User: Here is a minibinder designed against an acyl dehydratase from Actinomycetes. How does it sit on its target?

Target sequence: MPTDTHVVVCDDLDALRGLNCSELPSSDWWLIDQDVIDLFAHATGDHQWIHVDTERAAASAFGTTIAHGYLSLSLVGPLLASVLTVQNCSQVLNYGLEKVRFPAPLASGTRVRLQSRIAAVTEVPGGVSVTVHATLQAEGQNKPVCVAEAVYRYLS

Starting binder: NDGDVPPGIREEAVKELAVLAQPIFDRAMAKIAEIAKKYKAGSPEAIALLQQVREAAGDEFAVYAKQYRDAGRLNKDQQEEVMDDFGHMFAQ

Here is the predicted structure of the unmutated complex.
Amino acid sequence: MPTDTHVVVCDDLDALRGLNCSELPSSDWWLIDQDVIDLFAHATGDHQWIHVDTERAAASAFGTTIAHGYLSLSLVGPLLASVLTVQNCSQVLNYGLEKVRFPAPLASGTRVRLQSRIAAVTEVPGGVSVTVHATLQAEGQNKPVCVAEAVYRYLS
Amino acid sequence: NDGDVPPGIREEAVKELAVLAQPIFDRAMAKIAEIAKKYKAGSPEAIALLQQVREAAGDEFAVYAKQYRDAGRLNKDQQEEVMDDFGHMFAQ
Repeated sequence: MPTDTHVVVCDDLDALRGLNCSELPSSDWWLIDQDVIDLFAHATGDHQWIHVDTERAAASAFGTTIAHGYLSLSLVGPLLASVLTVQNCSQVLNYGLEKVRFPAPLASGTRVRLQSRIAAVTEVPGGVSVTVHATLQAEGQNKPVCVAEAVYRYLS
Repeated sequence: NDGDVPPGIREEAVKELAVLAQPIFDRAMAKIAEIAKKYKAGSPEAIALLQQVREAAGDEFAVYAKQYRDAGRLNKDQQEEVMDDFGHMFAQ
């Protein structure tokens, strides 16, 4: 498949300030399969049956295992990094979250992609604070699997 | 963009929407049970049909949630919340 992912490259924090209220390109699709879900379950200790018991989950209203909500949230950072690069900054901090929702489940074996926009760029000591409104879309599903307001700090 | 909805109005709206949600959910679960009788559990066909049933139920409920928002009984955040709550009924 030809790549259609566009990466926004900011030469510095001033260029990043210029992206205030801007839509970012959609990320590429990433496959979230059972191996990924099992790794997350192992890392967190969250082995609830709906995530890891394929036979029991097949009998559920979902028909298959589903990813942890926090697995979906965890993808926002790396997917954002795949579409936004900020050069000439000393550090990028994963500062926190404002609001997070999980409107729909993420079925095992589903591809997801990030749609995002920079909702705010504000001045802080040593740099800027960037609020990203992020939507994690699942292929073939009308509702997103995660909606998050993620805050990153870019320091000079 | 909507203003705050007074808590009493919001609480009554949520209760009314829960009552409206139940028969929609019950019909969806009946369809899910029929799919489980007809298709192999875990098959791609079953997974796709189950998703279609859940999405259609959500679309039906969304009509009510929109009516309540248009009537000023819910704001945008509260409309999102009741839609999420409806979807979560399938996680039981």

Expert: Every structure and outcome here is computed, and none has been tested by experiment. The 92-residue helical binder sits mostly against target loops. Its I32, A41, I47, F90 and A91 lie against the target stretch from A58 to T64, where binder R54 also hydrogen bonds to the backbone of A61 and rests on F62.

From the binder's second helix, Q51 and E55 hydrogen bond to the backbone of target G140 and N142, respectively. On the third helix, D77, E80 and D84 form salt bridges with a basic patch made of target K99 and R101, while H88 hydrogen bonds to the backbone of target F102.

User: Taking that as the baseline, what does L to I at position 74 do?

Expert: It is computed to be favorable, and this variant becomes the baseline. The position lies in a binder loop, and neither leucine nor isoleucine keeps in contact with the target, so the contacts do not explain the gain.

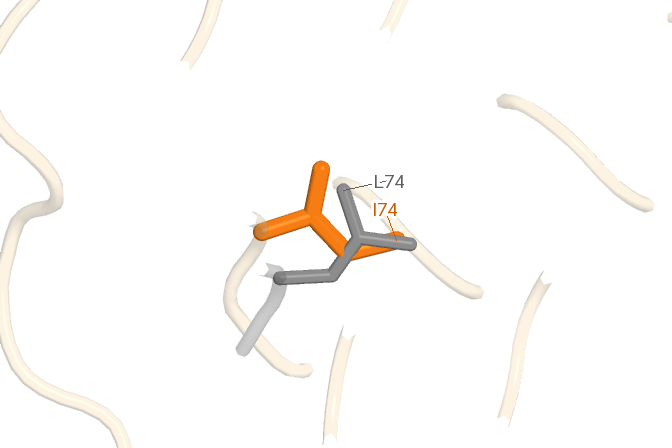
L to I at position 74, with the old side chain in gray and the new in orange; target residues, blue in other close-ups, are too distant to appear. Each close-up shows one of several predicted models, with close polar atoms joined by dashes; the text counts only contacts that most of the models share.

User: What about E to Y at position 55, in the second helix?

Expert: The modelled interaction gets weaker, so E55 stays. Glutamate lies against target N142 and hydrogen bonds to its backbone. Tyrosine instead touches and bonds to target Q141, and binder Q51 loses its bond to the backbone of target G140. The bulky ring seems to find a new partner at the expense of the existing fit.

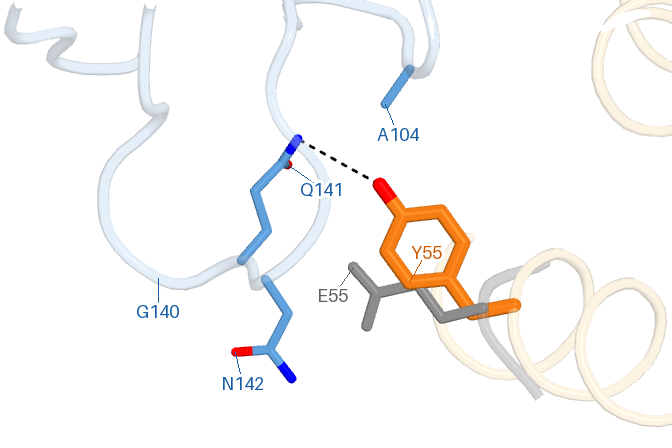
E to Y at position 55, with target A104, G140, Q141 and N142.

User: And I to L at position 47, in the same helix?

Expert: That variant comes out behind in the prediction and is dropped. Both side chains rest against target G63 and T64, so the contacts show no clear cause. Isoleucine branches closer to the backbone, which may fit this loop more snugly.

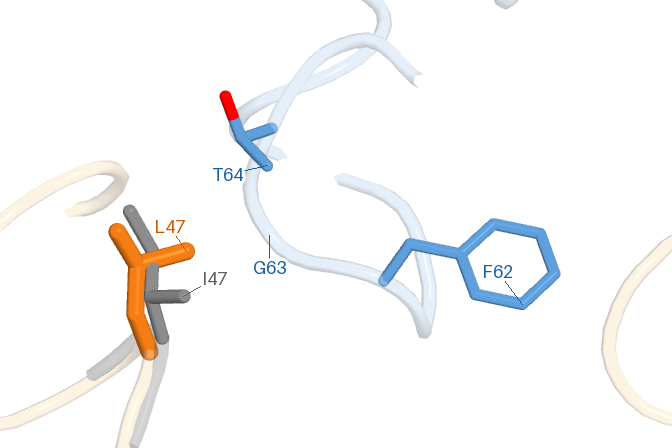
I to L at position 47, with target F62, G63 and T64.

User: How does R to F at position 54 fare?

Expert: It is computed to be strongly unfavorable, and R54 is kept. Arginine reaches from the second helix to donate a hydrogen bond to the backbone of target A61 while lying against F62. Phenylalanine has no side-chain donor. The variant cannot be placed reliably on the target, so its contacts are unknown.

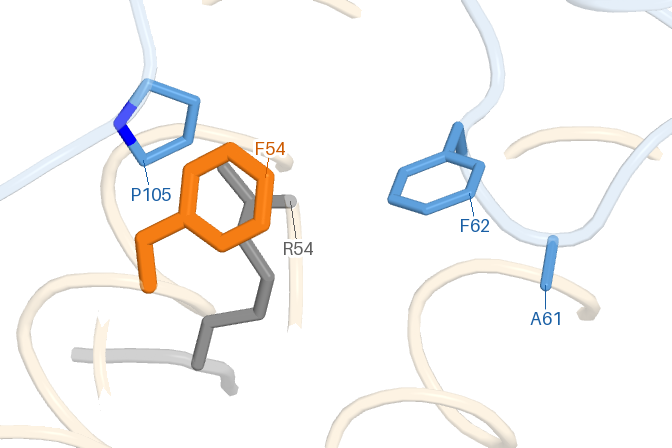
R to F at position 54, with target A61, F62 and P105.

User: And R to L at position 54?

Expert: The modelled interaction gets much weaker, again without a trustworthy arrangement of the complex, so arginine stays. Neither an aromatic nor an aliphatic side chain replaces it. This suggests that nonpolar surface near target F62 is not enough, and that arginine's reach, charge or bond to target A61 matters.

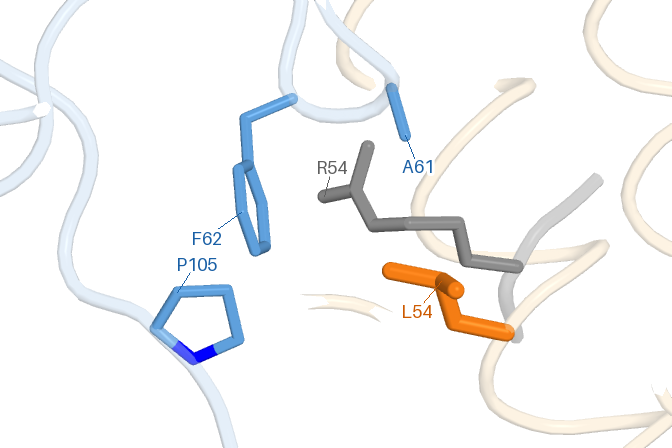
R to L at position 54, with target A61, F62 and P105.

User: What happens with L to K at position 20?

Expert: The prediction is essentially unchanged, and the baseline keeps L20. Neither residue at this first-helix position has a lasting contact with the target, which probably explains why adding a charge matters so little.

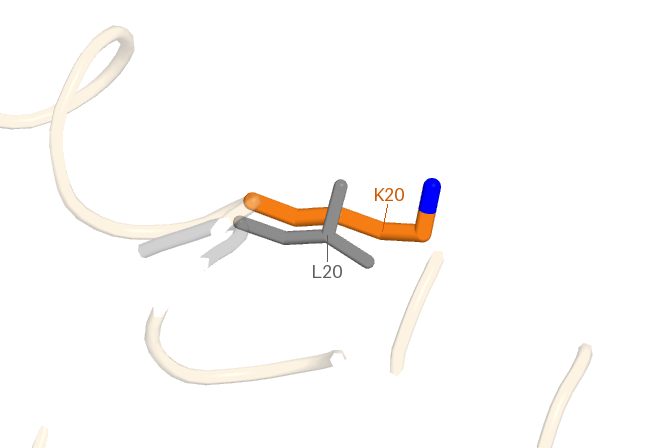
L to K at position 20, with no target residue near enough to draw.

User: What does E to L at position 55 give?

Expert: It comes out behind in the prediction and is set aside. Glutamate's packing and backbone hydrogen bond at target N142 disappear, and leucine finds no stable contact in their place. A nonpolar side chain cannot make that bond and seems poorly matched to this polar loop.

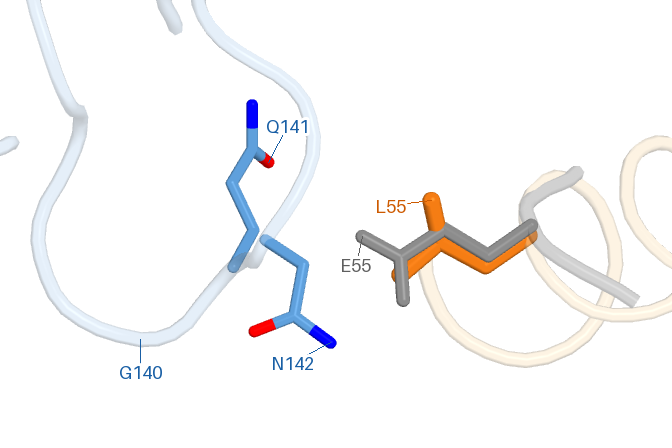
E to L at position 55, with target G140, Q141 and N142.

User: On the third helix, what about E to N at position 80?

Expert: This substitution is computed to be very unfavorable, so E80 remains. Glutamate forms salt bridges with target K99 and R101 and also lies along R101. The shorter, neutral asparagine still touches R101 but pairs with neither charge, making lost electrostatic attraction the likely cause.

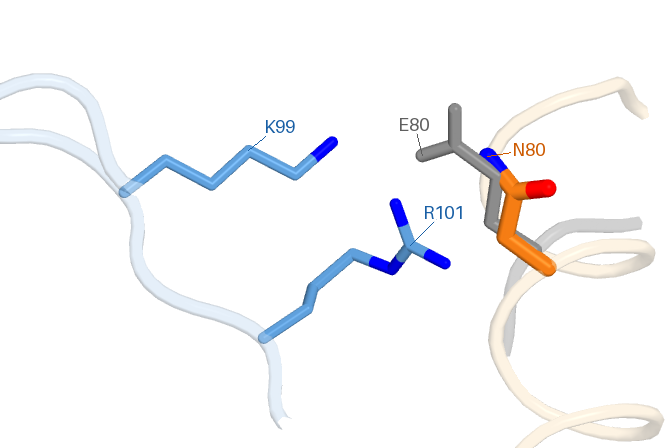
E to N at position 80, with target K99 and R101.

User: And M to E at position 83, a turn further along?

Expert: The modelled interaction gets stronger, and E83 joins I74 in the baseline. Methionine and glutamate both only graze target K143, so no firm new contact accounts for the gain. A negative charge near that lysine plausibly helps, since charges attract even without close contact.

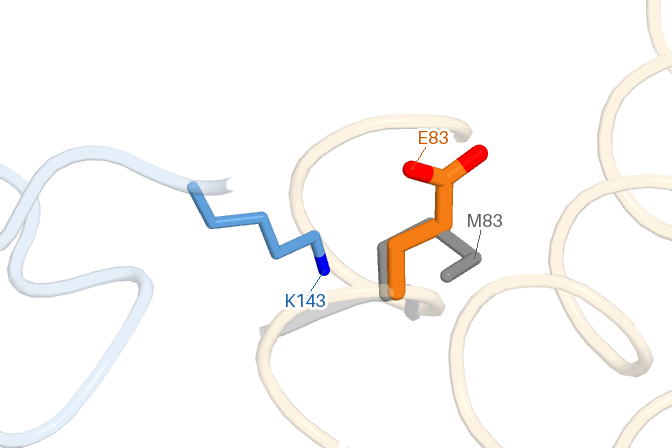
M to E at position 83, with target K143.

User: From that baseline, how does E to D at position 80 compare?

Expert: It comes out about level, and E80 is retained. Aspartate keeps the packing and salt bridge with target R101 but, being one carbon shorter, apparently cannot reach K99. Meanwhile, binder E83 gains a salt bridge with target K143, which may offset the loss.

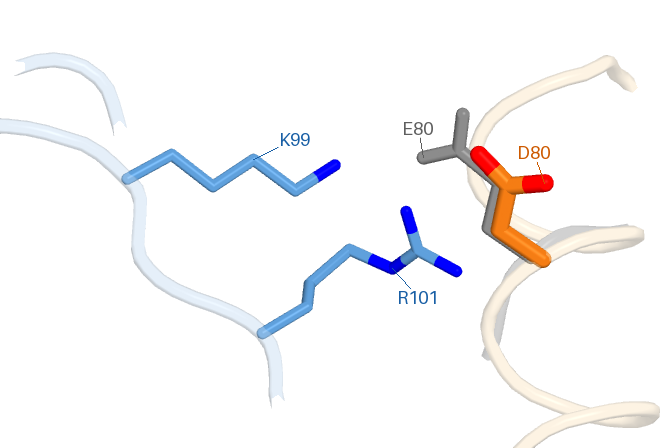
E to D at position 80, with target K99 and R101.

User: And E to Q at position 80?

Expert: The variant falls behind in the prediction and is not kept. Glutamine still lies against target R101, but the salt bridges to K99 and R101 are gone. Because glutamine is nearly the size of glutamate, the comparison with aspartate and asparagine suggests that charge matters more here than length.

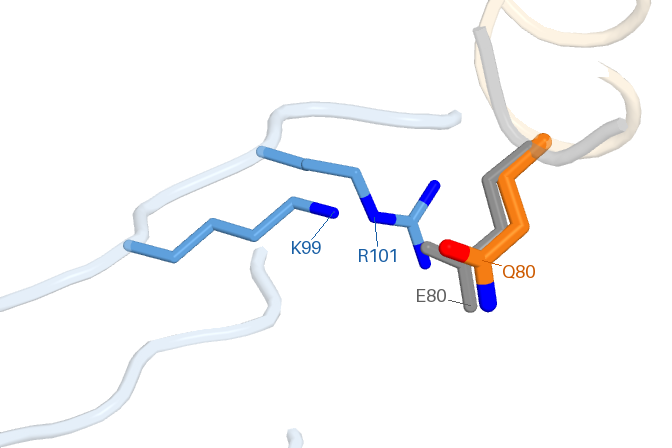
E to Q at position 80, with target K99 and R101.

User: What is the effect of D to S at position 59?

Expert: The modelled interaction stays about the same, and the baseline keeps D59. This second-helix aspartate hydrogen bonds to target N142, whereas serine only brushes it. That particular bond therefore appears dispensable.

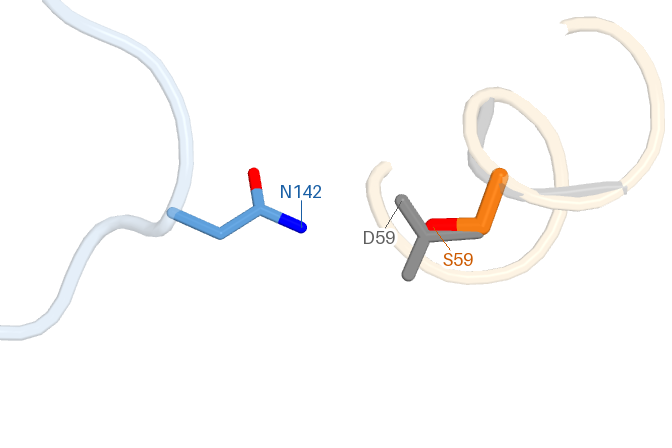
D to S at position 59, with target N142.

User: How about E to A at position 34?

Expert: It is computed to be neutral, so E34 stays. Neither glutamate nor alanine engages the target consistently from this spot on the first helix, and both suit a helix, so there is probably little to disturb.

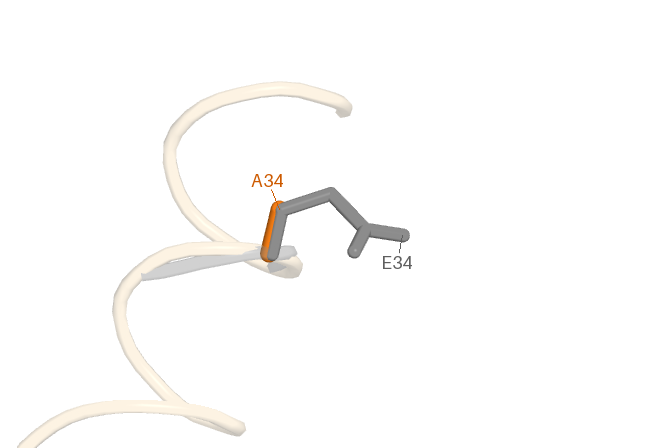
E to A at position 34, with no target residue near enough to draw.

User: And E to D at position 55?

Expert: The substitution is computed to be unfavorable, and glutamate is kept. Aspartate preserves the charge but loses the packing and backbone hydrogen bond at target N142, with nothing lasting to replace them. Unlike position 80, this position seems to need glutamate's full reach.

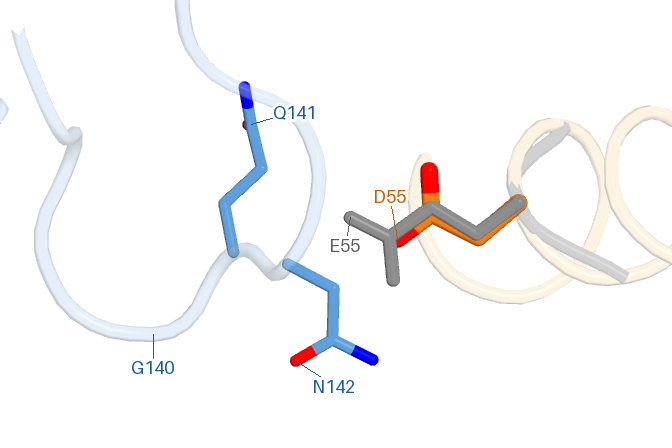
E to D at position 55, with target G140, Q141 and N142.

User: What does A to H at position 36 do?

Expert: It comes out ahead in the prediction, and H36 enters the baseline. Alanine, on the first helix, has no persistent contact with the target. Histidine rests against target A59 and hydrogen bonds to the backbone of A59 and S60. Its polar ring likely helps by spanning a gap that alanine cannot, reaching exposed backbone where a target helix gives way to a loop.

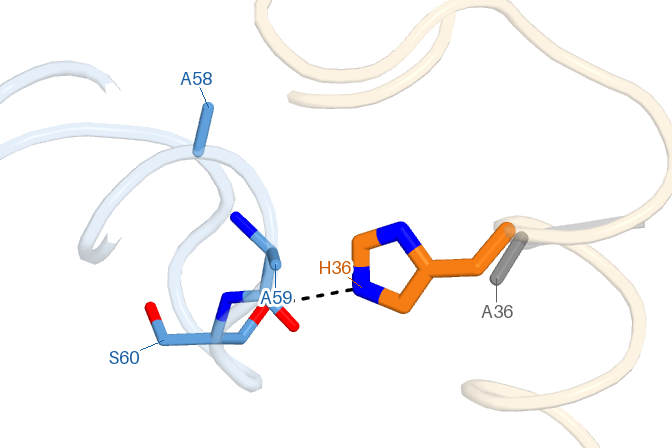
A to H at position 36, with target A58, A59 and S60.

User: What about H to D at position 36?

Expert: The modelled interaction gets weaker, so H36 stays. Aspartate keeps none of histidine's contacts with target A59 and S60. Binder I32 also loses its packing against target A61, as does binder F90 against target F62. A short carboxylate cannot donate hydrogen bonds to backbone carbonyls, and losing that anchor may loosen the neighboring fit.

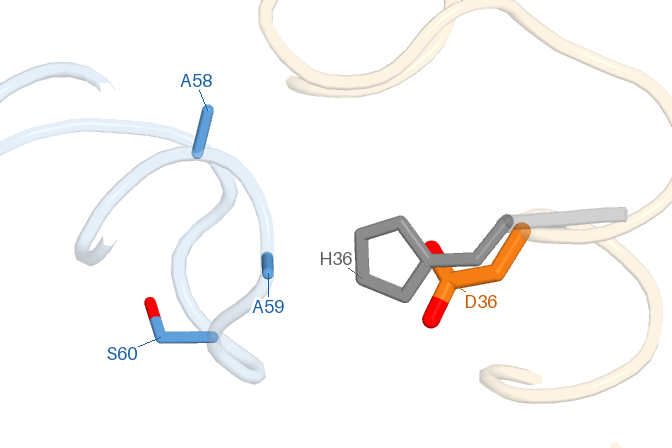
H to D at position 36, with target A58, A59 and S60.

User: With H36 in place, how does E to D at position 80 fare?

Expert: Once more the prediction is about even, and E80 remains. Aspartate gives up the salt bridge to target K99 while still touching and pairing with R101. No compensating contact appears this time, suggesting that R101 is the more important partner for this position.

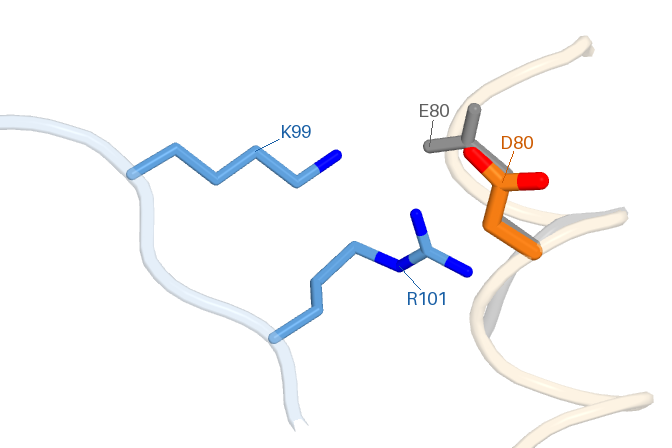
E to D at position 80, shown beside target K99 and R101.

User: Which design is best overall?

Expert: It is the one combining L to I at position 74, M to E at position 83 and A to H at position 36. It comes out far ahead of the start in the prediction, and its interface is modelled with confidence. The starting contacts persist, H36 bonds to the backbone of target A59 and S60, and E83 forms a salt bridge with target K143.

Final binder: NDGDVPPGIREEAVKELAVLAQPIFDRAMAKIAEIHKKYKAGSPEAIALLQQVREAAGDEFAVYAKQYRDAGRINKDQQEEVEDDFGHMFAQ

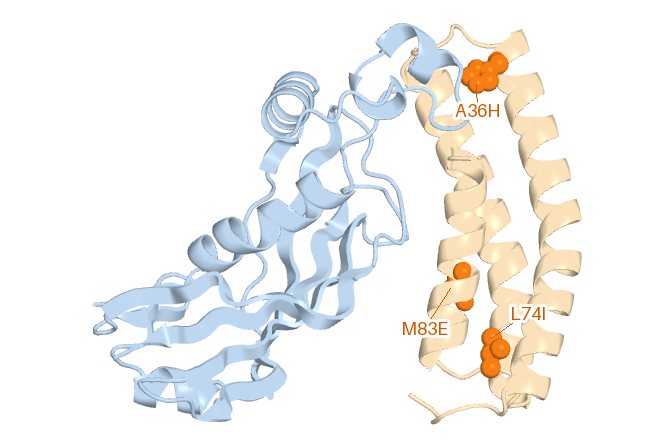
The whole final complex, with the target in pale blue, the binder in pale orange and side chains that differ from the start as orange spheres.

User: So what does this target want from a binder?

Expert: The predictions favor polar side chains that can reach exposed target backbone: histidine at binder position 36 for target A59 and S60, arginine at 54 for target A61, and glutamate at 55 for target N142. They also favor an acidic third helix facing target K99, R101 and K143, with either glutamate or aspartate at 80 and glutamate at 83.

Nonpolar packing surrounds the target loop from A61 to T64, with isoleucine preferred over leucine at binder position 47. Binder I32, F90 and A91 share that packing, and Q51, D77, D84 and H88 add polar contacts elsewhere, but no variant tests them. Isoleucine is also favored at 74, for reasons the contacts leave open, while the substitutions at 20, 34 and 59 make little difference.

The predictions argue most strongly against a nonpolar residue at 54 or asparagine at 80. They also disfavor glutamine at 80, aspartate at 36, and tyrosine, leucine or aspartate at 55. Keeping the charge appears sufficient opposite target R101, whereas bonding to the target's backbone seems to require both a suitable polar group and the length to place it.